# Mutating a minibinder against a bacterial tRNA methyltransferase

The surface covered on this bacterial tRNA methyltransferase was mostly helical, with a nonpolar patch of proline, phenylalanine, valine and methionine bordered by charged side chains, many of them acidic. A 71-residue minibinder lay across it with two helices.

Target sequence: MSNVKEKASGEIKIDDSVDLSGEVCPMTFVLTKMRLDELKPGQHLEVILPSGEPMRNVPISVKEEGHKILKVEKMGNMFRLIIEKS

Starting binder sequence: DEEEEVLSPAEIVTHIRSFIRAIAAAYARFLRRARRRGQSSLSAADTRRFVRLVRSLVRDFLRWLRRRIRQ

Predicted complex (target, then binder):
């Protein structure tokens, strides 16, 4: 059932990228939302987050605003998120 | 786990100051975009969008802070 998750050609265009691996909450979700505000609906933000509290809080925060998290990729002790601006 | 740590008074003040600076930075970015469009101030639509962003950020910040001042 691996094909059930496939939505497009599999390549996601990144319109903006921010590395927040050196940040802690609350600034992680603040900075993520500020960058998302600068995008148009349908554009994609790449965010690098450290593990722990930011990975718990940022997804909740962006989903509450109606954005979609298209991808979550673990990169050692950090995470790469791709968020679609709603 | 850092989510369960209680903040000291000094840490609380530091976070509030950082948050206020982030809001000011957001306003400056809105103004910069308006100026690129030849405007001297925010349009009504941009003002509504800025206010919506600020309300969203305040909600998240207060929710985060409340967890850190309760034990």
């Amino acid at each position: 059932m691996s094909n059930v998750k496939e939505k497009a050609s599999g390549e996601i265009k990144i319109d903006d990228s921010v590395d927040l691996s050196g940040e802690v909450c609350p600034m992680t979700f603040v900075l993520t939302k500020m960058r998302l505000d600068e995008l148009k609906p349908g554009q994609h933000l790449e965010v690098i987050l450290p593990s722990g509290e930011p990975m718990r809080n940022v997804p909740i925060s962006v989903k509450e605003e109606g954005h979609k998290i298209l991808k979550v990729e673990k990169m050692g002790n950090m995470f790469r998120l791709i968020i679609e601006k709603s | 786990d850092e989510e369960e740590e209680v903040l000291s008074p000094a840490e609380i003040v530091t976070h509030i100051r950082s948050f206020i600076r982030a809001i000011a930075a957001a306003y400056a970015r809105f103004l910069r975009r308006a100026r690129r469009r030849g405007q001297s101030s925010l349009s009504a639509a941009d003002t509504r969008r800025f206010v919506r962003l600020v309300r969203s950020l305040v909600r998240d910040f207060l929710r985060w802070l409340r967890r850190r001042i309760r034990q």

All structures and binding outcomes here were computed, and none was measured. Each trial made one mutation in the incumbent, the best binder up to that point, and only a predicted improvement was carried forward.

## Trial 1: F61L

In the modelled complex, the F61L variant bound about as favorably as the incumbent. The phenylalanine, on the binder's second helix, had rested against target P26, and leucine did the same. An aromatic ring seemed unnecessary for covering this proline, but a tie left F61 in place.

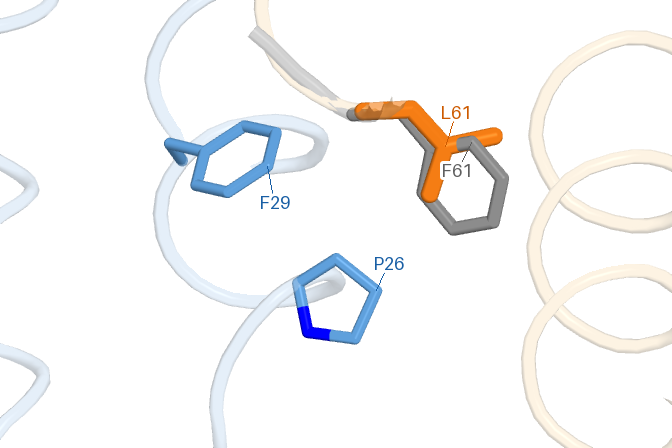
F61L beside target P26 and F29, with the old side chain in gray, the new one in orange and target residues in blue. In every panel, a dashed line is a polar contact in that particular model; a bond that most other predictions lack is treated as absent in the text.

## Trial 2: S56W

The prediction for S56W was that binding went down. Serine on the second helix had hydrogen-bonded to target K33 and E65. Tryptophan leaned against both and had a backbone hydrogen bond to K33, but none to E65. Bulk was probably a poor substitute for a small hydroxyl between these charged groups.

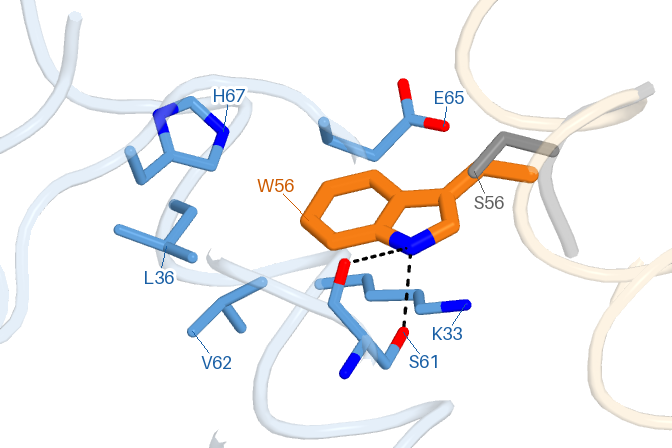
S56W among target K33, L36, S61, V62, E65 and H67.

## Trial 3: D60L

The D60L variant was predicted to lose affinity. On the second helix, aspartate had touched target F29, formed a salt bridge with K33 and hydrogen-bonded to S61. Leucine kept only the F29 contact, and binder S56 also lost its hydrogen bond to target E65. These losses apparently outweighed any relief from removing a negative charge near target E64.

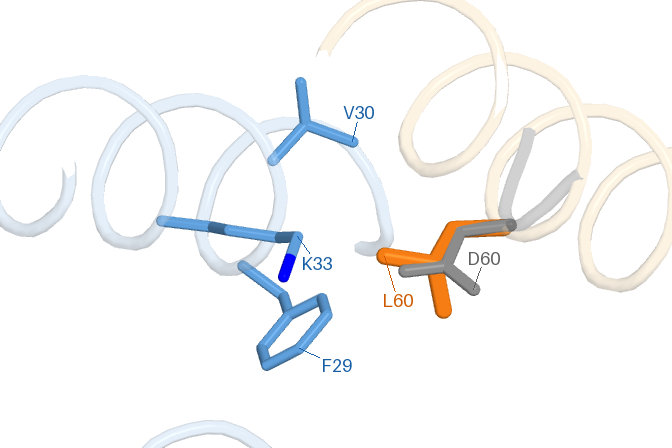
D60L near target F29, V30 and K33, with the old binder laid onto the new pose.

## Trial 4: F61I

With F61I, the computed interaction lost strength against the incumbent. Isoleucine met target P26 just as phenylalanine and leucine had, so the contacts did not explain the difference. One possibility is that its branch next to the backbone fitted this helical position less comfortably.

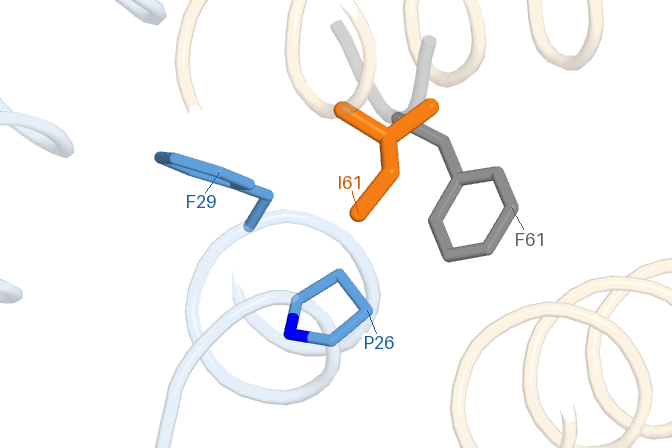
F61I next to target P26 and F29.

## Trial 5: F19R

In the modelled complex, the F19R variant bound far less favorably than the incumbent. Phenylalanine on the first helix had covered target V30, whereas the arginine variant could not be placed reliably on the target. The likely cause was a charge introduced where the nonpolar patch offered it no partner.

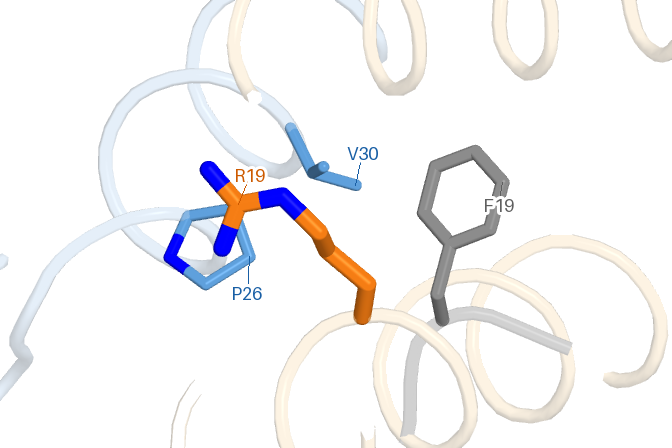
F19R with target P26 and V30.

## Trial 6: D60M

For D60M, predicted binding was down. Methionine lay against target F29 and K33, but could replace neither the salt bridge to that lysine nor the hydrogen bond to target S61. Two hydrophobic replacements had now fallen short, suggesting that the aspartate's polar interactions were what counted.

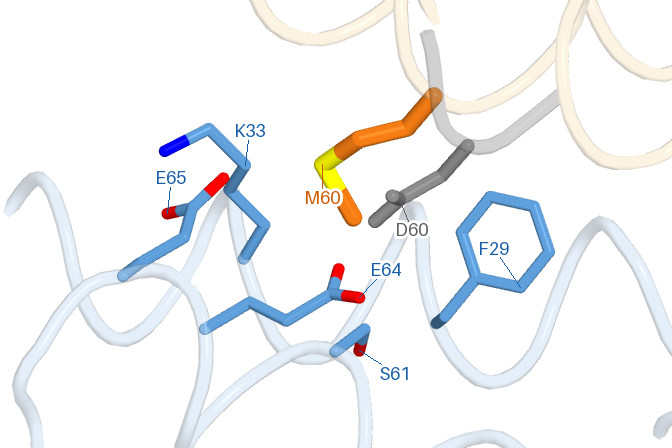
D60M among target F29, K33, S61, E64 and E65.

## Trial 7: L57H

The L57H variant was expected to suffer a large loss of affinity. Leucine on the second helix had nestled against target V30 and K33, and with histidine no dependable binding arrangement emerged. A polar ring is costly to bury without hydrogen-bond partners, which may explain the size of the drop.

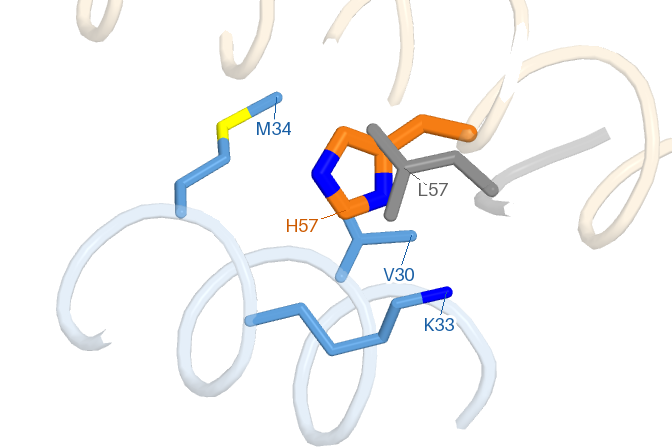
L57H beside target V30, K33 and M34.

## Trial 8: A22V

The modelled interaction of the A22V variant was weaker than the incumbent's. Alanine on the first helix had only grazed target M27, V30 and M34. Valine made firmer contact with M27 and V30, but binder H15 came away from target P26. The extra bulk may have shifted the helix, trading a local gain for a loss elsewhere.

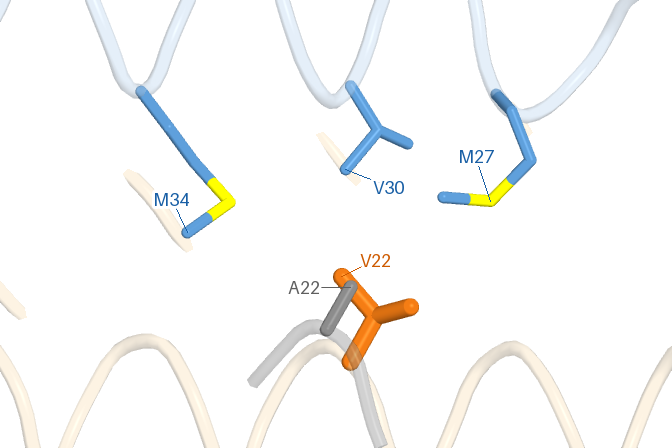
A22V facing target M27, V30 and M34.

## Trial 9: S18R

In the predicted complex, the S18R variant bound more favorably than the incumbent. Serine on the first helix had scarcely reached target M27. Arginine lay along that methionine and formed a salt bridge with target E23, plausibly putting both its hydrocarbon stem and its charged tip to use. S18R was carried forward in the new incumbent.

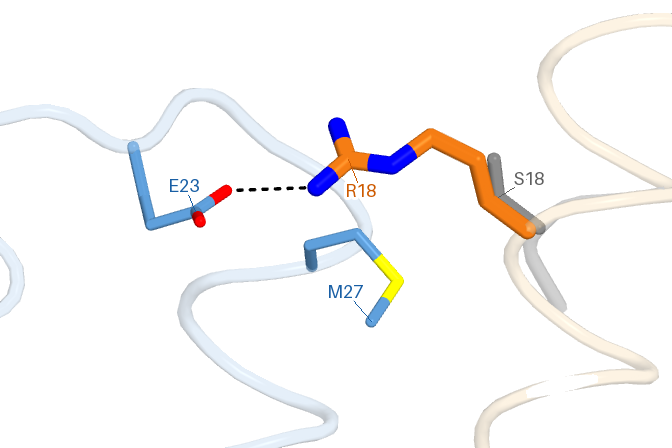
S18R with target E23 and M27.

## Trial 10: L57F

The computed call for L57F was a fall in binding. Phenylalanine retained leucine's contacts with target V30 and K33, while binder A22 gained contact with target M27 and V30, and binder R29 with target M34. However, binder R18 lost both its partners, and binder S56 lost its hydrogen bond to target E65. The larger ring seemed to reseat the binder at a net cost.

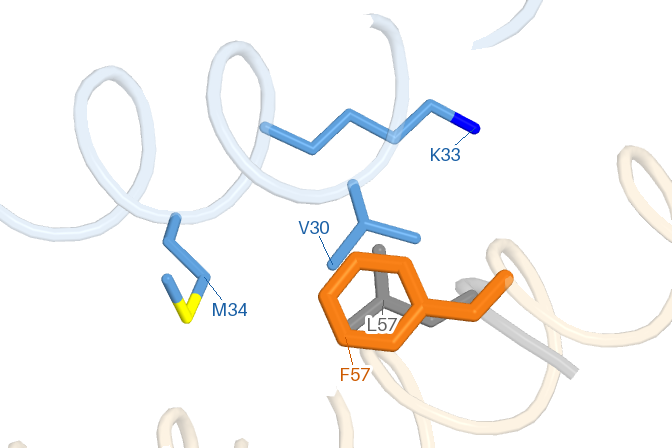
L57F against target V30, K33 and M34.

## Trial 11: E2P

The E2P variant was predicted to keep roughly the incumbent's affinity. In the loop at the binder's N-terminus, neither glutamate nor proline made lasting contact with the target. A salt bridge between binder R59 and target E65 disappeared without evident cost, and the mutation was not kept.

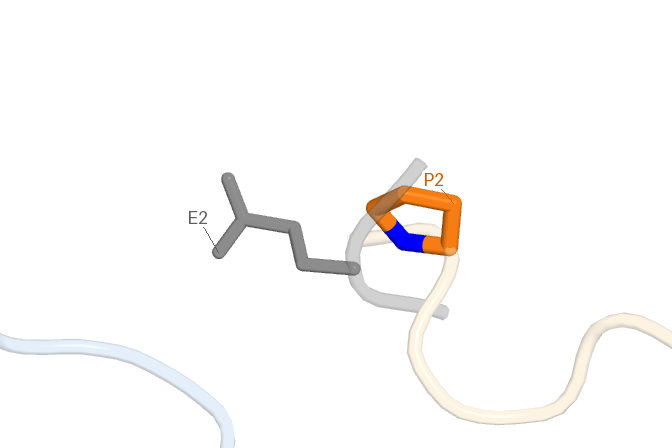
E2P, with the old binder laid onto the new pose and no target residue close enough to draw.

## Trial 12: F61L

Modelled again, now alongside S18R, F61L bound about as favorably as the incumbent. Leucine preserved the contact with target P26, and binder A22 picked up one with target M34. The added contact brought no clear benefit, so phenylalanine stayed.

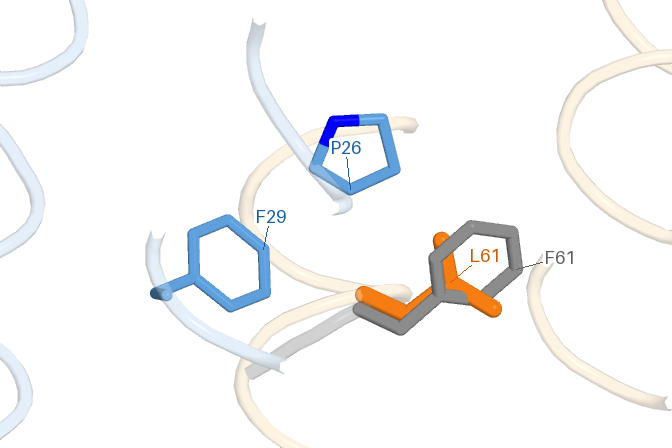
F61L near target P26 and F29.

## Trial 13: W64S

For W64S, predicted binding fell sharply. Tryptophan on the second helix had spread over target C25, P26 and F29 while hydrogen-bonding to target E53. The serine variant had no trustworthy placement on the target. Serine can also donate a hydrogen bond, but it lacks the indole's reach and broad face, which probably anchored this end of the helix.

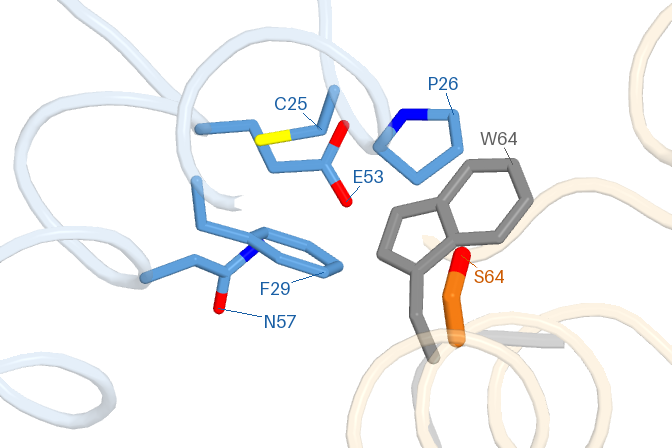
W64S laid onto the earlier design's pose, with target C25, P26, F29, E53 and N57.

## Trial 14: E5Y

With E5Y, the computed interaction gained strength over the incumbent. Glutamate in the binder's N-terminal loop had had no stable partner on the target, whereas tyrosine rested on target E53 and hydrogen-bonded to it. A neutral donor presumably suited that carboxylate better than another negative charge. E5Y joined S18R in the incumbent.

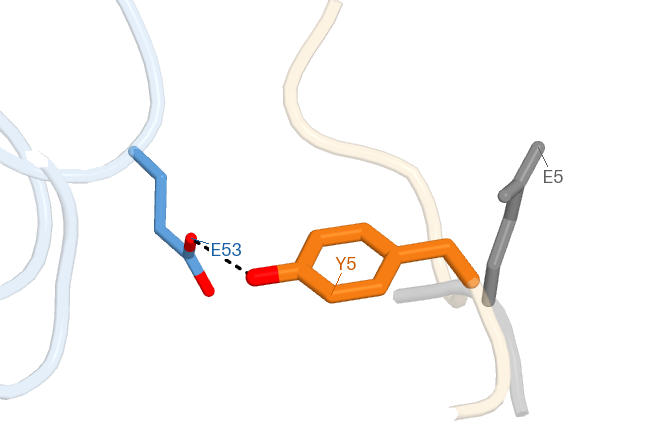
E5Y beside target E53.

## Trial 15: E2Y

The E2Y variant was expected to have about the same affinity as the incumbent. In this background, the loop glutamate had touched target R56, while tyrosine found no consistent contact. As with proline, the position appeared to matter little, and binder E2 was retained.

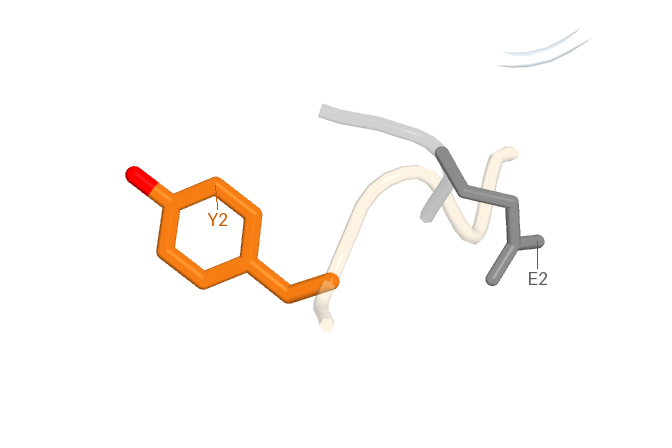
E2Y, with the old binder laid onto the new pose and no target residue near enough to show.

## Trial 16: R67K

Predicted binding for R67K was essentially flat. Arginine near the end of the second helix had merely brushed target N57, and lysine held no steady contact. The swap preserved the charge and apparently gave up little, leaving the incumbent unchanged.

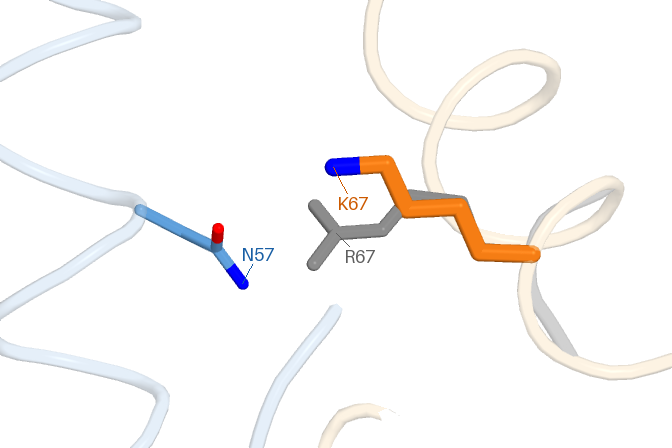
R67K near target N57.

## Trial 17: F30Y

In the modelled complex, the F30Y variant bound more favorably than the incumbent. By this stage, phenylalanine on the first helix only skimmed target D37. Tyrosine's added hydroxyl gave that aspartate a hydrogen bond, which seemingly outweighed the loss of a salt bridge between binder R33 and target E38. F30Y was kept.

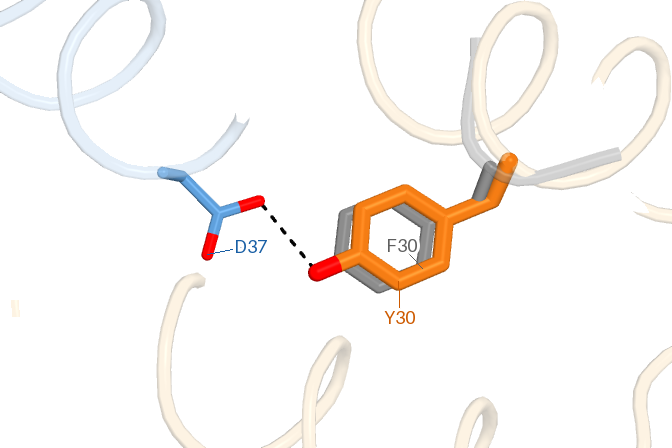
F30Y beside target D37.

## The final design: E5Y+S18R+F30Y

The best design overall carried E5Y+S18R+F30Y. It was predicted to bind far better than the starting binder, and its interface was modelled with confidence.

Final binder sequence: DEEEYVLSPAEIVTHIRRFIRAIAAAYARYLRRARRRGQSSLSAADTRRFVRLVRSLVRDFLRWLRRRIRQ

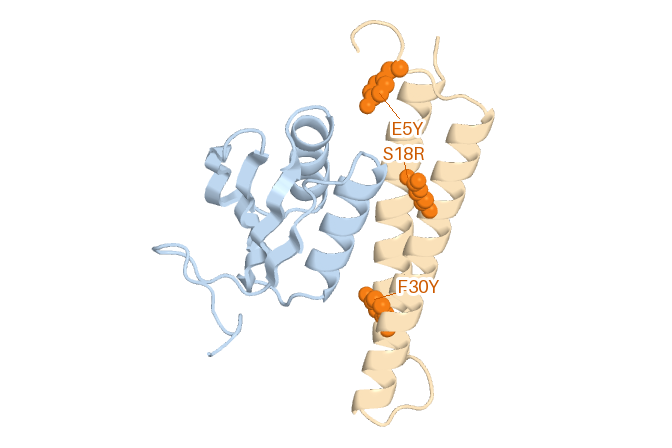
The whole final complex, with the target in pale blue, the binder in pale orange and the side chains of E5Y+S18R+F30Y as orange spheres.

## What this target wants from a binder

The predictions favored a closely fitted hydrophobic center: binder F19 on target V30, binder L57 on target V30, K33 and M34, and binder W64 across target C25, P26 and F29. Binder position 61 accepted phenylalanine or leucine against target P26. Beside this center, target K33 was best served by small polar partners, binder S56 and D60.

The predicted gains came around the edges, where side chains with little contact gave way to longer hydrogen-bond donors. Binder Y5 reached target E53, and binder Y30 reached target D37. Binder R18 lay on target M27, although its salt bridge to target E23 was absent from the final model. Binder R29, R63 and R68 paired with target E38, E64 and E53, respectively, but were never tested by mutation.

The predictions argued most strongly against the charged or polar replacements tried at binder positions 19, 57 and 64. They also disfavored added bulk at 22, 56 and 57, isoleucine at 61, and hydrophobic side chains at 60. Overall, they favored preserving the center's fit while offering donors to the acidic residues around it.